Reading a minibinder interface on an integron cassette protein

The starting design is a 70-residue helical minibinder that rests its second and third helices against the strands and neighbouring loops of a bacterial integron cassette protein. Every structure and binding outcome here is a computer prediction, and none comes from an experiment.

Target sequence: MKSEQLGKDTSVRVLGVNPLGLWLLADNEEHFLSFEEFPWFQSAPVKAVFNVEKQGRSGFCWPDLDVDLTLDGIKNPDKYPLKAKH

Starting design: SNYTHLLSKEEIRDVKRALRIMVGNPGVTDEDIAKVMIKWAFEIAKKKGVKAYLIILALDARFQKVKREQ

Modelled complex:
Amino acid sequence: MKSEQLGKDTSVRVLGVNPLGLWLLADNEEHFLSFEEFPWFQSAPVKAVFNVEKQGRSGFCWPDLDVDLTLDGIKNPDKYPLKAKH
Amino acid sequence: SNYTHLLSKEEIRDVKRALRIMVGNPGVTDEDIAKVMIKWAFEIAKKKGVKAYLIILALDARFQKVKREQ
């Protein structure tokens, strides 16, 4: 029975993964985060991908992966060209 | 695997036609088709007030069926 988490925002969760990316539900809005745009998730353990928390008003954290994203970054990945890094 | 009831008869017809064209094109990969279906899922979900995650299941079922027929 433990569907309730004290001190954790339940308005964000990963709905699932497929070969191309993950499905995120945030504040009743769905987003698809492709591995092409967000490559940190592709090699991650499944448990780590599903462990997401709200971070501030419009941010999200995957603590097991040390990944922090904003809603704007998810919606406009070209604005934040992280895929050019080494 | 049976979320096909989420699509109208007209939506099913249009999706099947588009999928047959793409599956029959040797320059189009399954990954290309999956990307298109994800875009369709969000468009249909917005129109119908249903989660795109459920719509994608209906689309994928149709996609697999078209592949078997080819």

On the binder's second helix, Ile38 and Phe42 lie against target Trp23 and Phe32, with Phe42 also reaching target Glu30 and His31. Binder Glu31 touches target Leu20 and sits near the like-charged target Glu36, which forms a salt bridge with binder Lys35. In the binder's following loop, Lys51 meets target Leu25 and Glu30. On its third helix, Ala52 and Tyr53 make backbone hydrogen bonds to target Glu30, Tyr53 leans on target Leu15, and both Tyr53 and Ile56 contact target Trp23.

Each round swaps residues in the best binder so far, called the parent, and is judged against it.

Q: In round 1, would glutamate 31 to methionine with phenylalanine 42 to valine likely compromise the binder's hold?

A: Yes, likely by a wide margin. The variant cannot be placed reliably on the target, so its contacts are unknown. Valine probably covers much less of target Trp23 and Phe32 than the phenylalanine ring does, but either swap could be responsible.

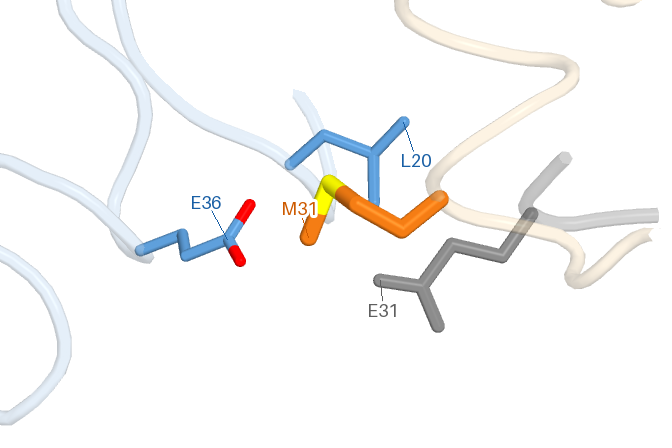
Glutamate 31 to methionine near target Leu20 and Glu36, with the old side chain gray, the new one orange and target residues blue. Here and below, any dashes link polar atoms that lie close in one sampled model; the text goes by what most predictions agree on, which may be fewer bonds.

Q: Does arginine 13 to glutamate, in round 2, make the association less stable?

A: No, predicted stability is about the same, and the parent stays. This position on the binder's first helix has no lasting target contact with either side chain, which may be why reversing its charge matters little.

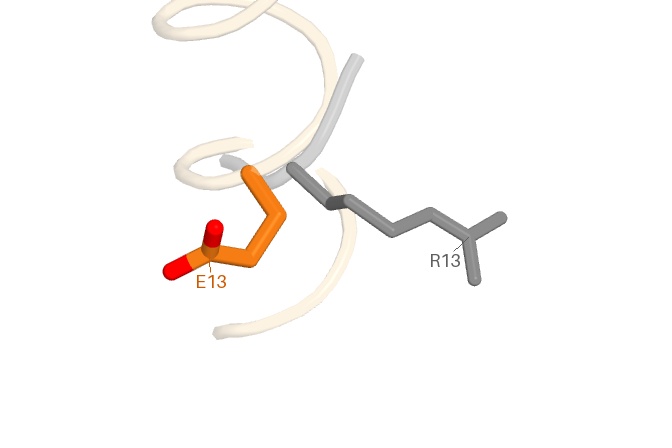
Arginine 13 to glutamate, with no target residue near enough to draw.

Q: Can you tell whether round 3, glutamate 31 to methionine with alanine 52 to isoleucine, compromises binding?

A: Predicted binding is badly compromised, and no dependable arrangement emerges. Binder Ala52 bonds to target Glu30 through its backbone, and a bulky, branched side chain might crowd that approach. The methionine could equally be at fault.

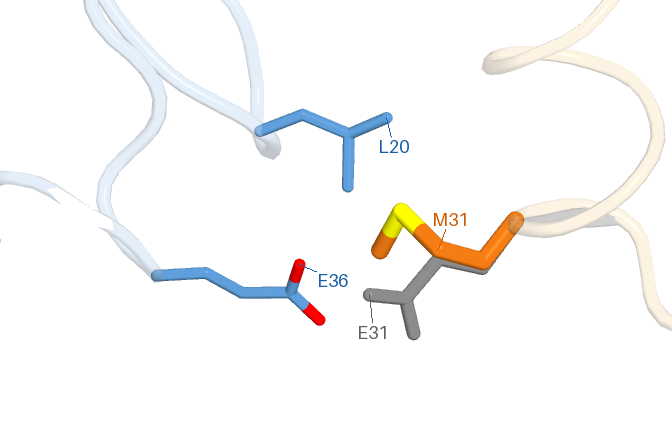
Glutamate 31 to methionine, laid onto the parent's pose beside target Leu20 and Glu36.

Q: How do you assess lysine 35 to glutamate in round 4: does it damage binding?

A: It does; predicted binding suffers. The new placement is uncertain, but glutamate cannot keep the salt bridge to target Glu36, and it would put another negative charge near that acid.

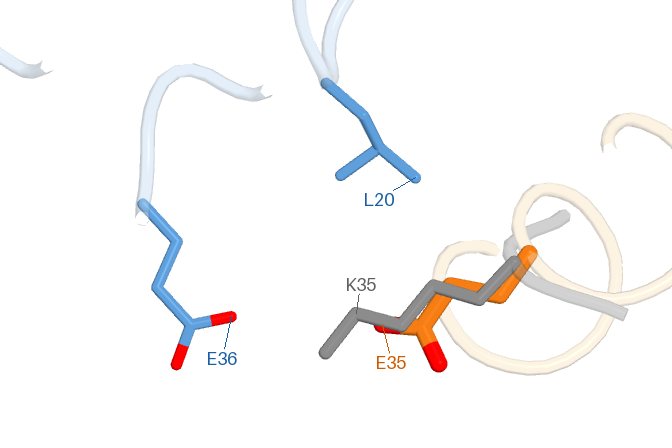
Lysine 35 to glutamate, with target Leu20 and Glu36.

Q: What is your verdict on round 5, lysine 35 to isoleucine: tighter, looser or the same?

A: Much looser in the prediction, with no clear binding position. Isoleucine also cannot pair with target Glu36. Since this neutral residue fares worse than glutamate, charge repulsion cannot be the whole story, and losing the lysine itself probably matters.

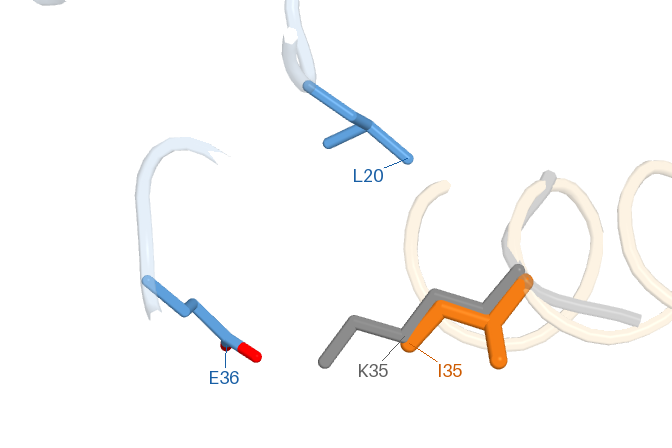
Lysine 35 to isoleucine, overlaid on the parent's pose near target Leu20 and Glu36.

Q: Would glutamate 31 to aspartate, in round 6, likely weaken the hold?

A: Unlikely; the predicted hold stays about the same, and the swap is not kept. The shorter acid still touches target Leu20 and is no longer close to target Glu36, though that separation brings no evident gain.

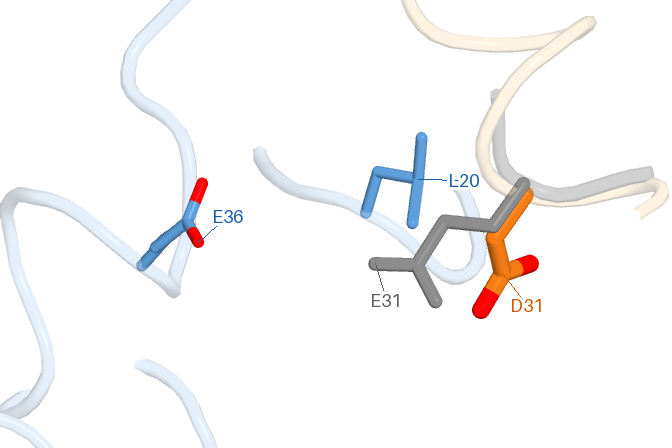
Glutamate 31 to aspartate, with target Leu20 and Glu36.

Q: In round 7, does alanine 34 to isoleucine destabilize the association?

A: No, the modelled association becomes more stable, and this variant is the new parent. Alanine only grazes target Leu20, whereas isoleucine reaches from the second helix to both target Pro19 and Leu20, plausibly burying more of this nonpolar loop. Elsewhere, binder Lys35 gains contact with target Leu20 and binder Tyr53 with target Gly16, while binder Phe42 loses target His31.

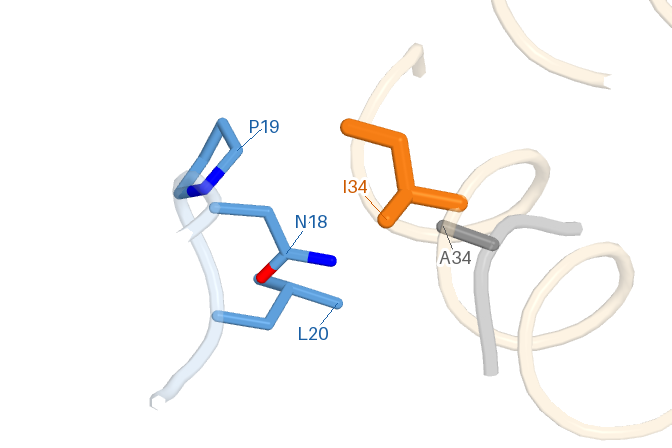
Alanine 34 to isoleucine, with target Asn18, Pro19 and Leu20.

Q: Can you say if tyrosine 53 to lysine, in round 8, compromises binding?

A: Yes, predicted binding falls sharply, and the binder's position becomes uncertain. In the parent, the tyrosine lies against target Leu15, Gly16 and Trp23 and hydrogen-bonds to the Leu15 backbone. A flexible, charged lysine is probably a poor substitute for a broad ring on this largely nonpolar surface.

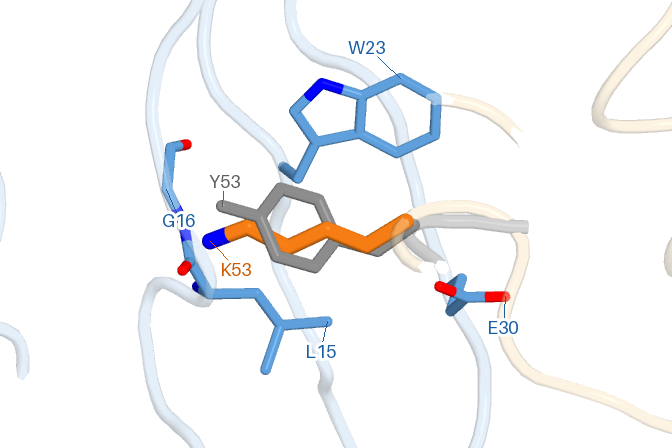
Tyrosine 53 to lysine, laid onto the parent's pose with target Leu15, Gly16, Trp23 and Glu30.

Q: In your assessment, does round 9, isoleucine 34 to valine with isoleucine 38 to arginine, damage binding?

A: It does; computed binding suffers greatly, leaving no trustworthy structure to inspect. Valine shortens the side chain facing target Pro19 and Leu20, while arginine would bring a charge against target Trp23 and Phe32. Their effects cannot be separated here.

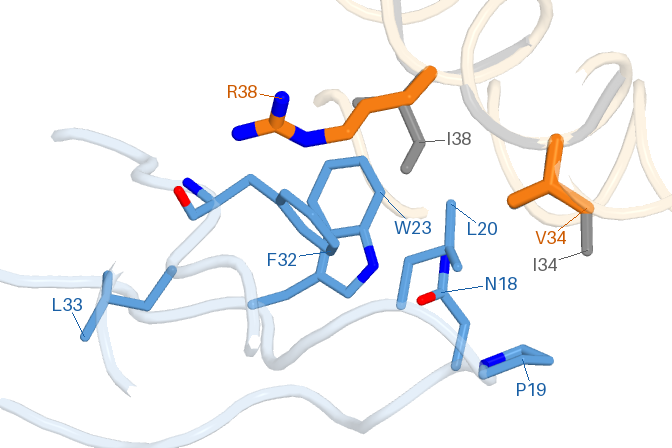
Isoleucine 34 to valine and isoleucine 38 to arginine, overlaid on the parent's pose near target Pro19, Leu20, Trp23 and Phe32.

Q: Is binding tighter, looser or the same after round 10, phenylalanine 42 to histidine?

A: About the same in the prediction, so the parent stays. Phenylalanine rests against target Trp23, Glu30 and Phe32, whereas histidine hydrogen-bonds to Glu30. The binder also sits differently, so the tie does not show that the two rings do the same job.

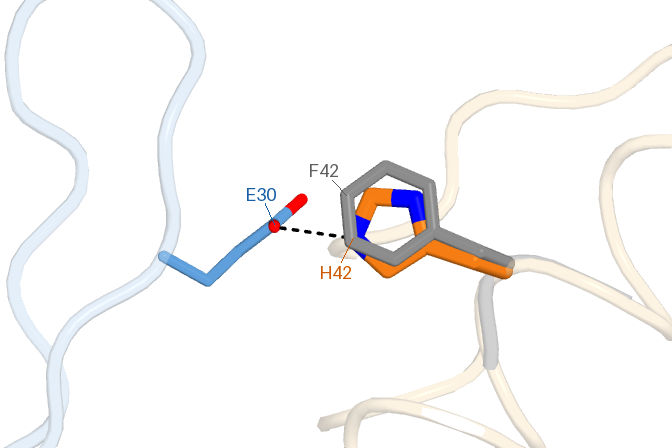
Phenylalanine 42 to histidine beside target Glu30, with the parent laid onto the new pose.

Q: Would round 11, isoleucine 38 to alanine with lysine 51 to glutamate, likely compromise the hold?

A: Yes, the expected hold is far weaker, and the placement is unreliable. Alanine has little bulk to offer target Trp23 and Phe32, and the new glutamate would face the like-charged target Glu30. Either or both could explain the loss.

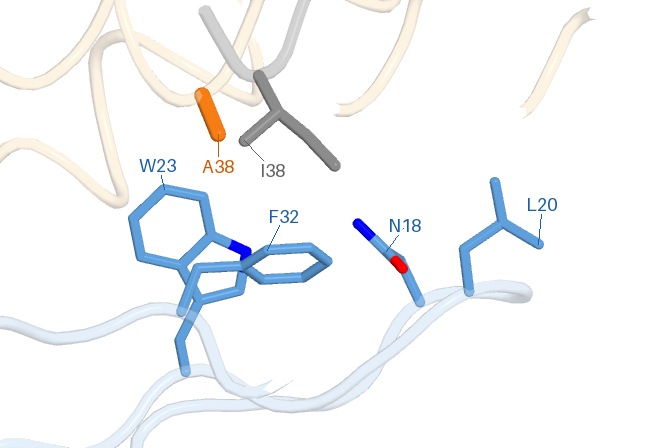
Isoleucine 38 to alanine, with target Asn18, Leu20, Trp23 and Phe32.

Q: Does round 12, glutamate 31 to aspartate with lysine 51 to serine, make the association less stable?

A: No, it is predicted to become far more stable, and both swaps carry forward. Serine hydrogen-bonds to target Glu30, which lysine only rests against. Aspartate keeps the contact with target Leu20, and binder Phe42 regains target His31. Aspartate alone changes little in round 6, which points toward the serine, but that is a different parent and serine is never tested alone.

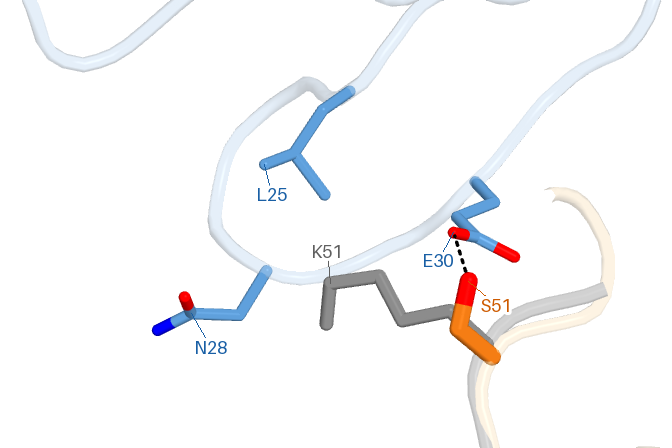
Lysine 51 to serine, with target Leu25, Asn28 and Glu30.

Q: Can you tell if isoleucine 56 to aspartate, in round 13, compromises binding?

A: It doesn't; predicted binding strengthens, and the swap joins the parent. Aspartate stays against target Trp23, as isoleucine does, and adds a hydrogen bond to it. Binder Ala52 now touches that tryptophan too. Although mostly nonpolar, tryptophan has a ring NH, and giving it a partner may explain the gain.

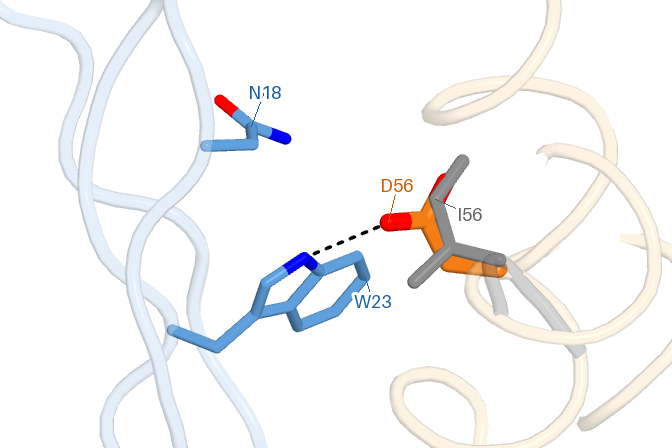
Isoleucine 56 to aspartate, with target Asn18 and Trp23.

Q: How do you judge isoleucine 38 to alanine, alone in round 14: does it harm binding?

A: It does; modelled binding suffers heavily. Isoleucine presses against target Trp23 and Phe32, while alanine only brushes Trp23. With no other swap involved, the loss of nonpolar packing on these rings is the likely cause.

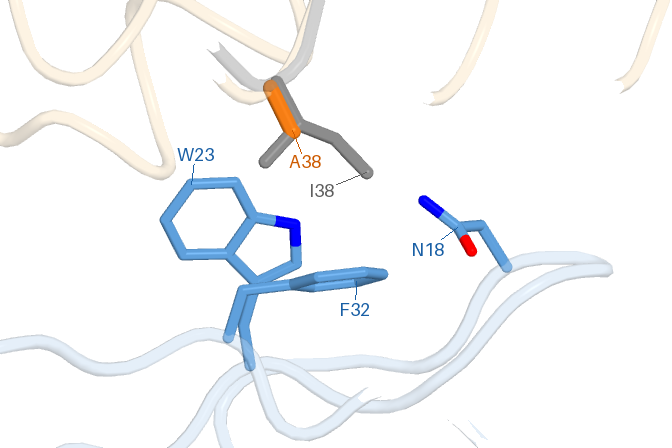
Isoleucine 38 to alanine, with target Asn18, Trp23 and Phe32.

Q: What is the verdict on round 15, aspartate 31 to glutamine: tighter, looser or the same?

A: Far looser, as computed, and the binder finds no convincing position. The aspartate's only contact is with target Leu20, which does not explain so large a loss. Glutamate is about as long as glutamine and is tolerated in earlier parents, so the negative charge may matter.

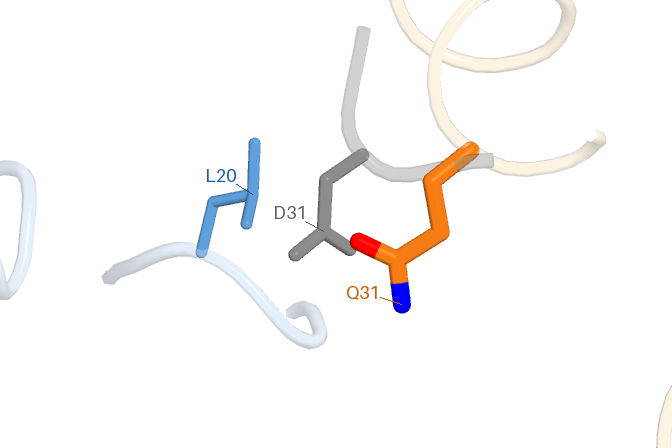
Aspartate 31 to glutamine, laid onto the parent's pose beside target Leu20.

Q: In round 16, would lysine 35 to histidine with isoleucine 38 to glutamate likely loosen the hold?

A: Yes, the predicted hold is much weaker. Histidine scarcely reaches target Leu20, which the lysine lies against. Glutamate still contacts target Trp23 and Phe32, but burying a charge against those rings is probably costly. Neither swap can be given the blame alone.

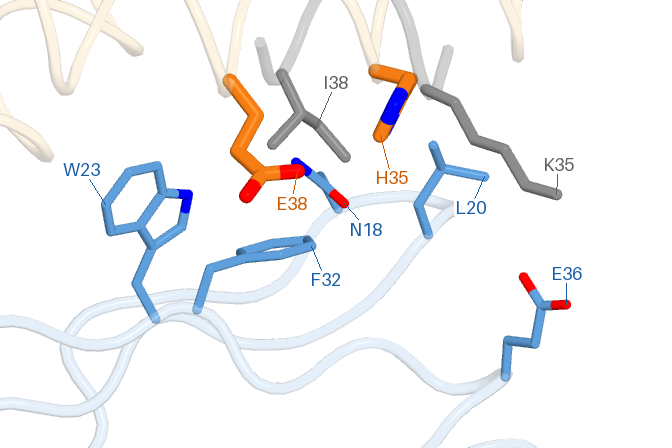
Lysine 35 to histidine and isoleucine 38 to glutamate, with target Leu20, Trp23, Phe32 and Glu36.

Q: Does round 17, lysine 35 to tyrosine with alanine 41 to phenylalanine, destabilize the complex?

A: Yes, the modelled complex is far less stable, and its geometry is in doubt. In the parent, Lys35 meets target Leu20 and Ala41, on the same helix, just skims target Trp23. There may be no room for the new rings, or losing the lysine may be enough.

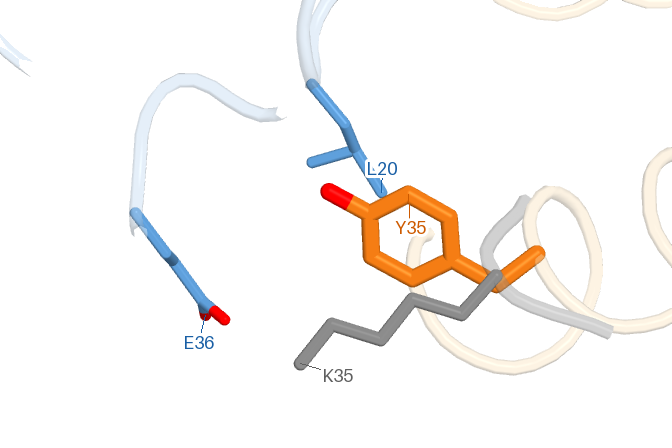
Lysine 35 to tyrosine, overlaid on the parent's pose near target Leu20 and Glu36.

Q: Can you say whether tyrosine 53 to phenylalanine, in round 18, compromises binding?

A: It doesn't; predicted binding is about unchanged, and the parent keeps its tyrosine. Phenylalanine still covers target Leu15, Gly16 and Trp23, although the hydrogen bonds to target Leu15 and Glu30 drop out. Taken with round 8, this suggests that the ring matters more than the hydroxyl.

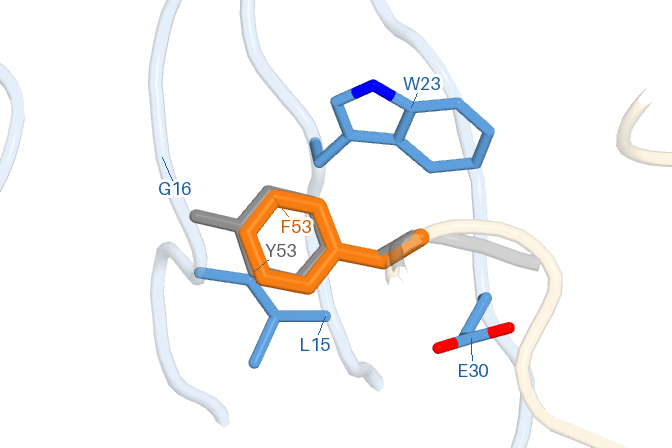
Tyrosine 53 to phenylalanine, with target Leu15, Gly16, Trp23 and Glu30.

Q: In your assessment, does phenylalanine 42 to arginine, in round 19, damage binding?

A: It does; predicted binding suffers. Phenylalanine fits against target Trp23, His31 and Phe32, whereas arginine makes only glancing contact with Trp23 and Phe32. A long, charged side chain seems less able to settle on this cluster of rings.

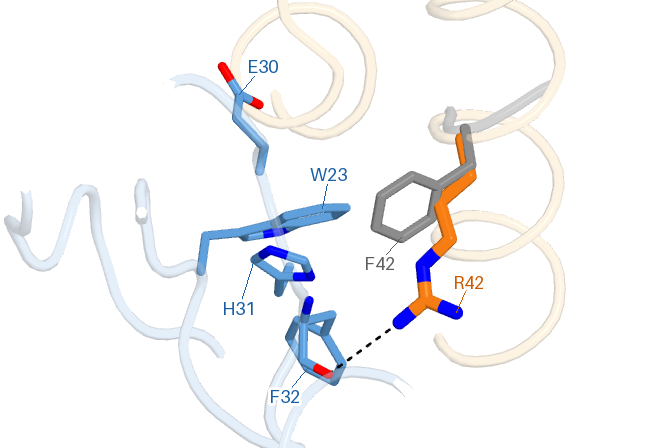
Phenylalanine 42 to arginine, with target Trp23, Glu30, His31 and Phe32.

The best design is the round 13 variant, which has a confidently modelled interface and is predicted to bind far better than the start. It carries glutamate 31 to aspartate, alanine 34 to isoleucine, lysine 51 to serine and isoleucine 56 to aspartate.

Final design: SNYTHLLSKEEIRDVKRALRIMVGNPGVTDDDIIKVMIKWAFEIAKKKGVSAYLIDLALDARFQKVKREQ

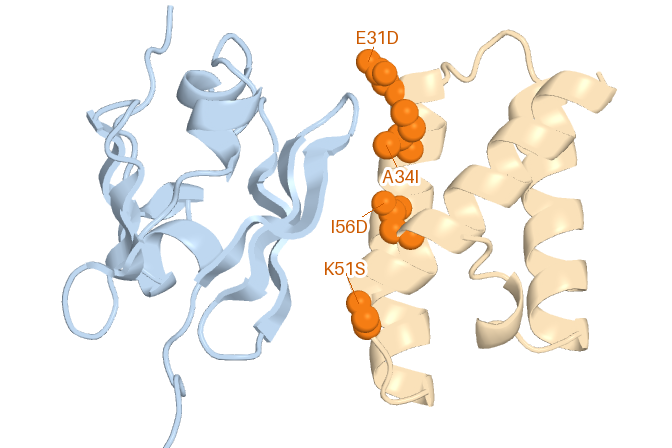
The whole final complex, with the target pale blue, the binder pale orange and the side chains that differ from the start as orange spheres.

Against this target, the predictions favor a nonpolar centre with short polar side chains beside it. Binder Ile38 and Phe42 cover target Trp23 and Phe32, and binder Ile34 covers target Pro19 and Leu20. An aromatic ring at binder position 53, either tyrosine or phenylalanine, lies over target Leu15, Gly16 and Trp23. Histidine is tolerated at binder position 42, but with a different pose.

Around that centre, the predictions favor binder Asp56 as a hydrogen-bond partner for target Trp23. They also favor binder Ser51, tested only together with Asp31, which joins the backbone of binder Ala52 and Tyr53 in bonding to target Glu30. Binder position 31 does best with an acid, and position 35 with lysine, even though that lysine's contact in the final design is target Leu20 rather than Glu36.

The predictions argue against shrinking binder Ile38, replacing Lys35, or placing glutamine at position 31, arginine at 42 or lysine at 53. Charges at binder position 38, an acid at 51 and extra bulk at 41 or 52 also look unfavorable, though that evidence comes only from paired swaps.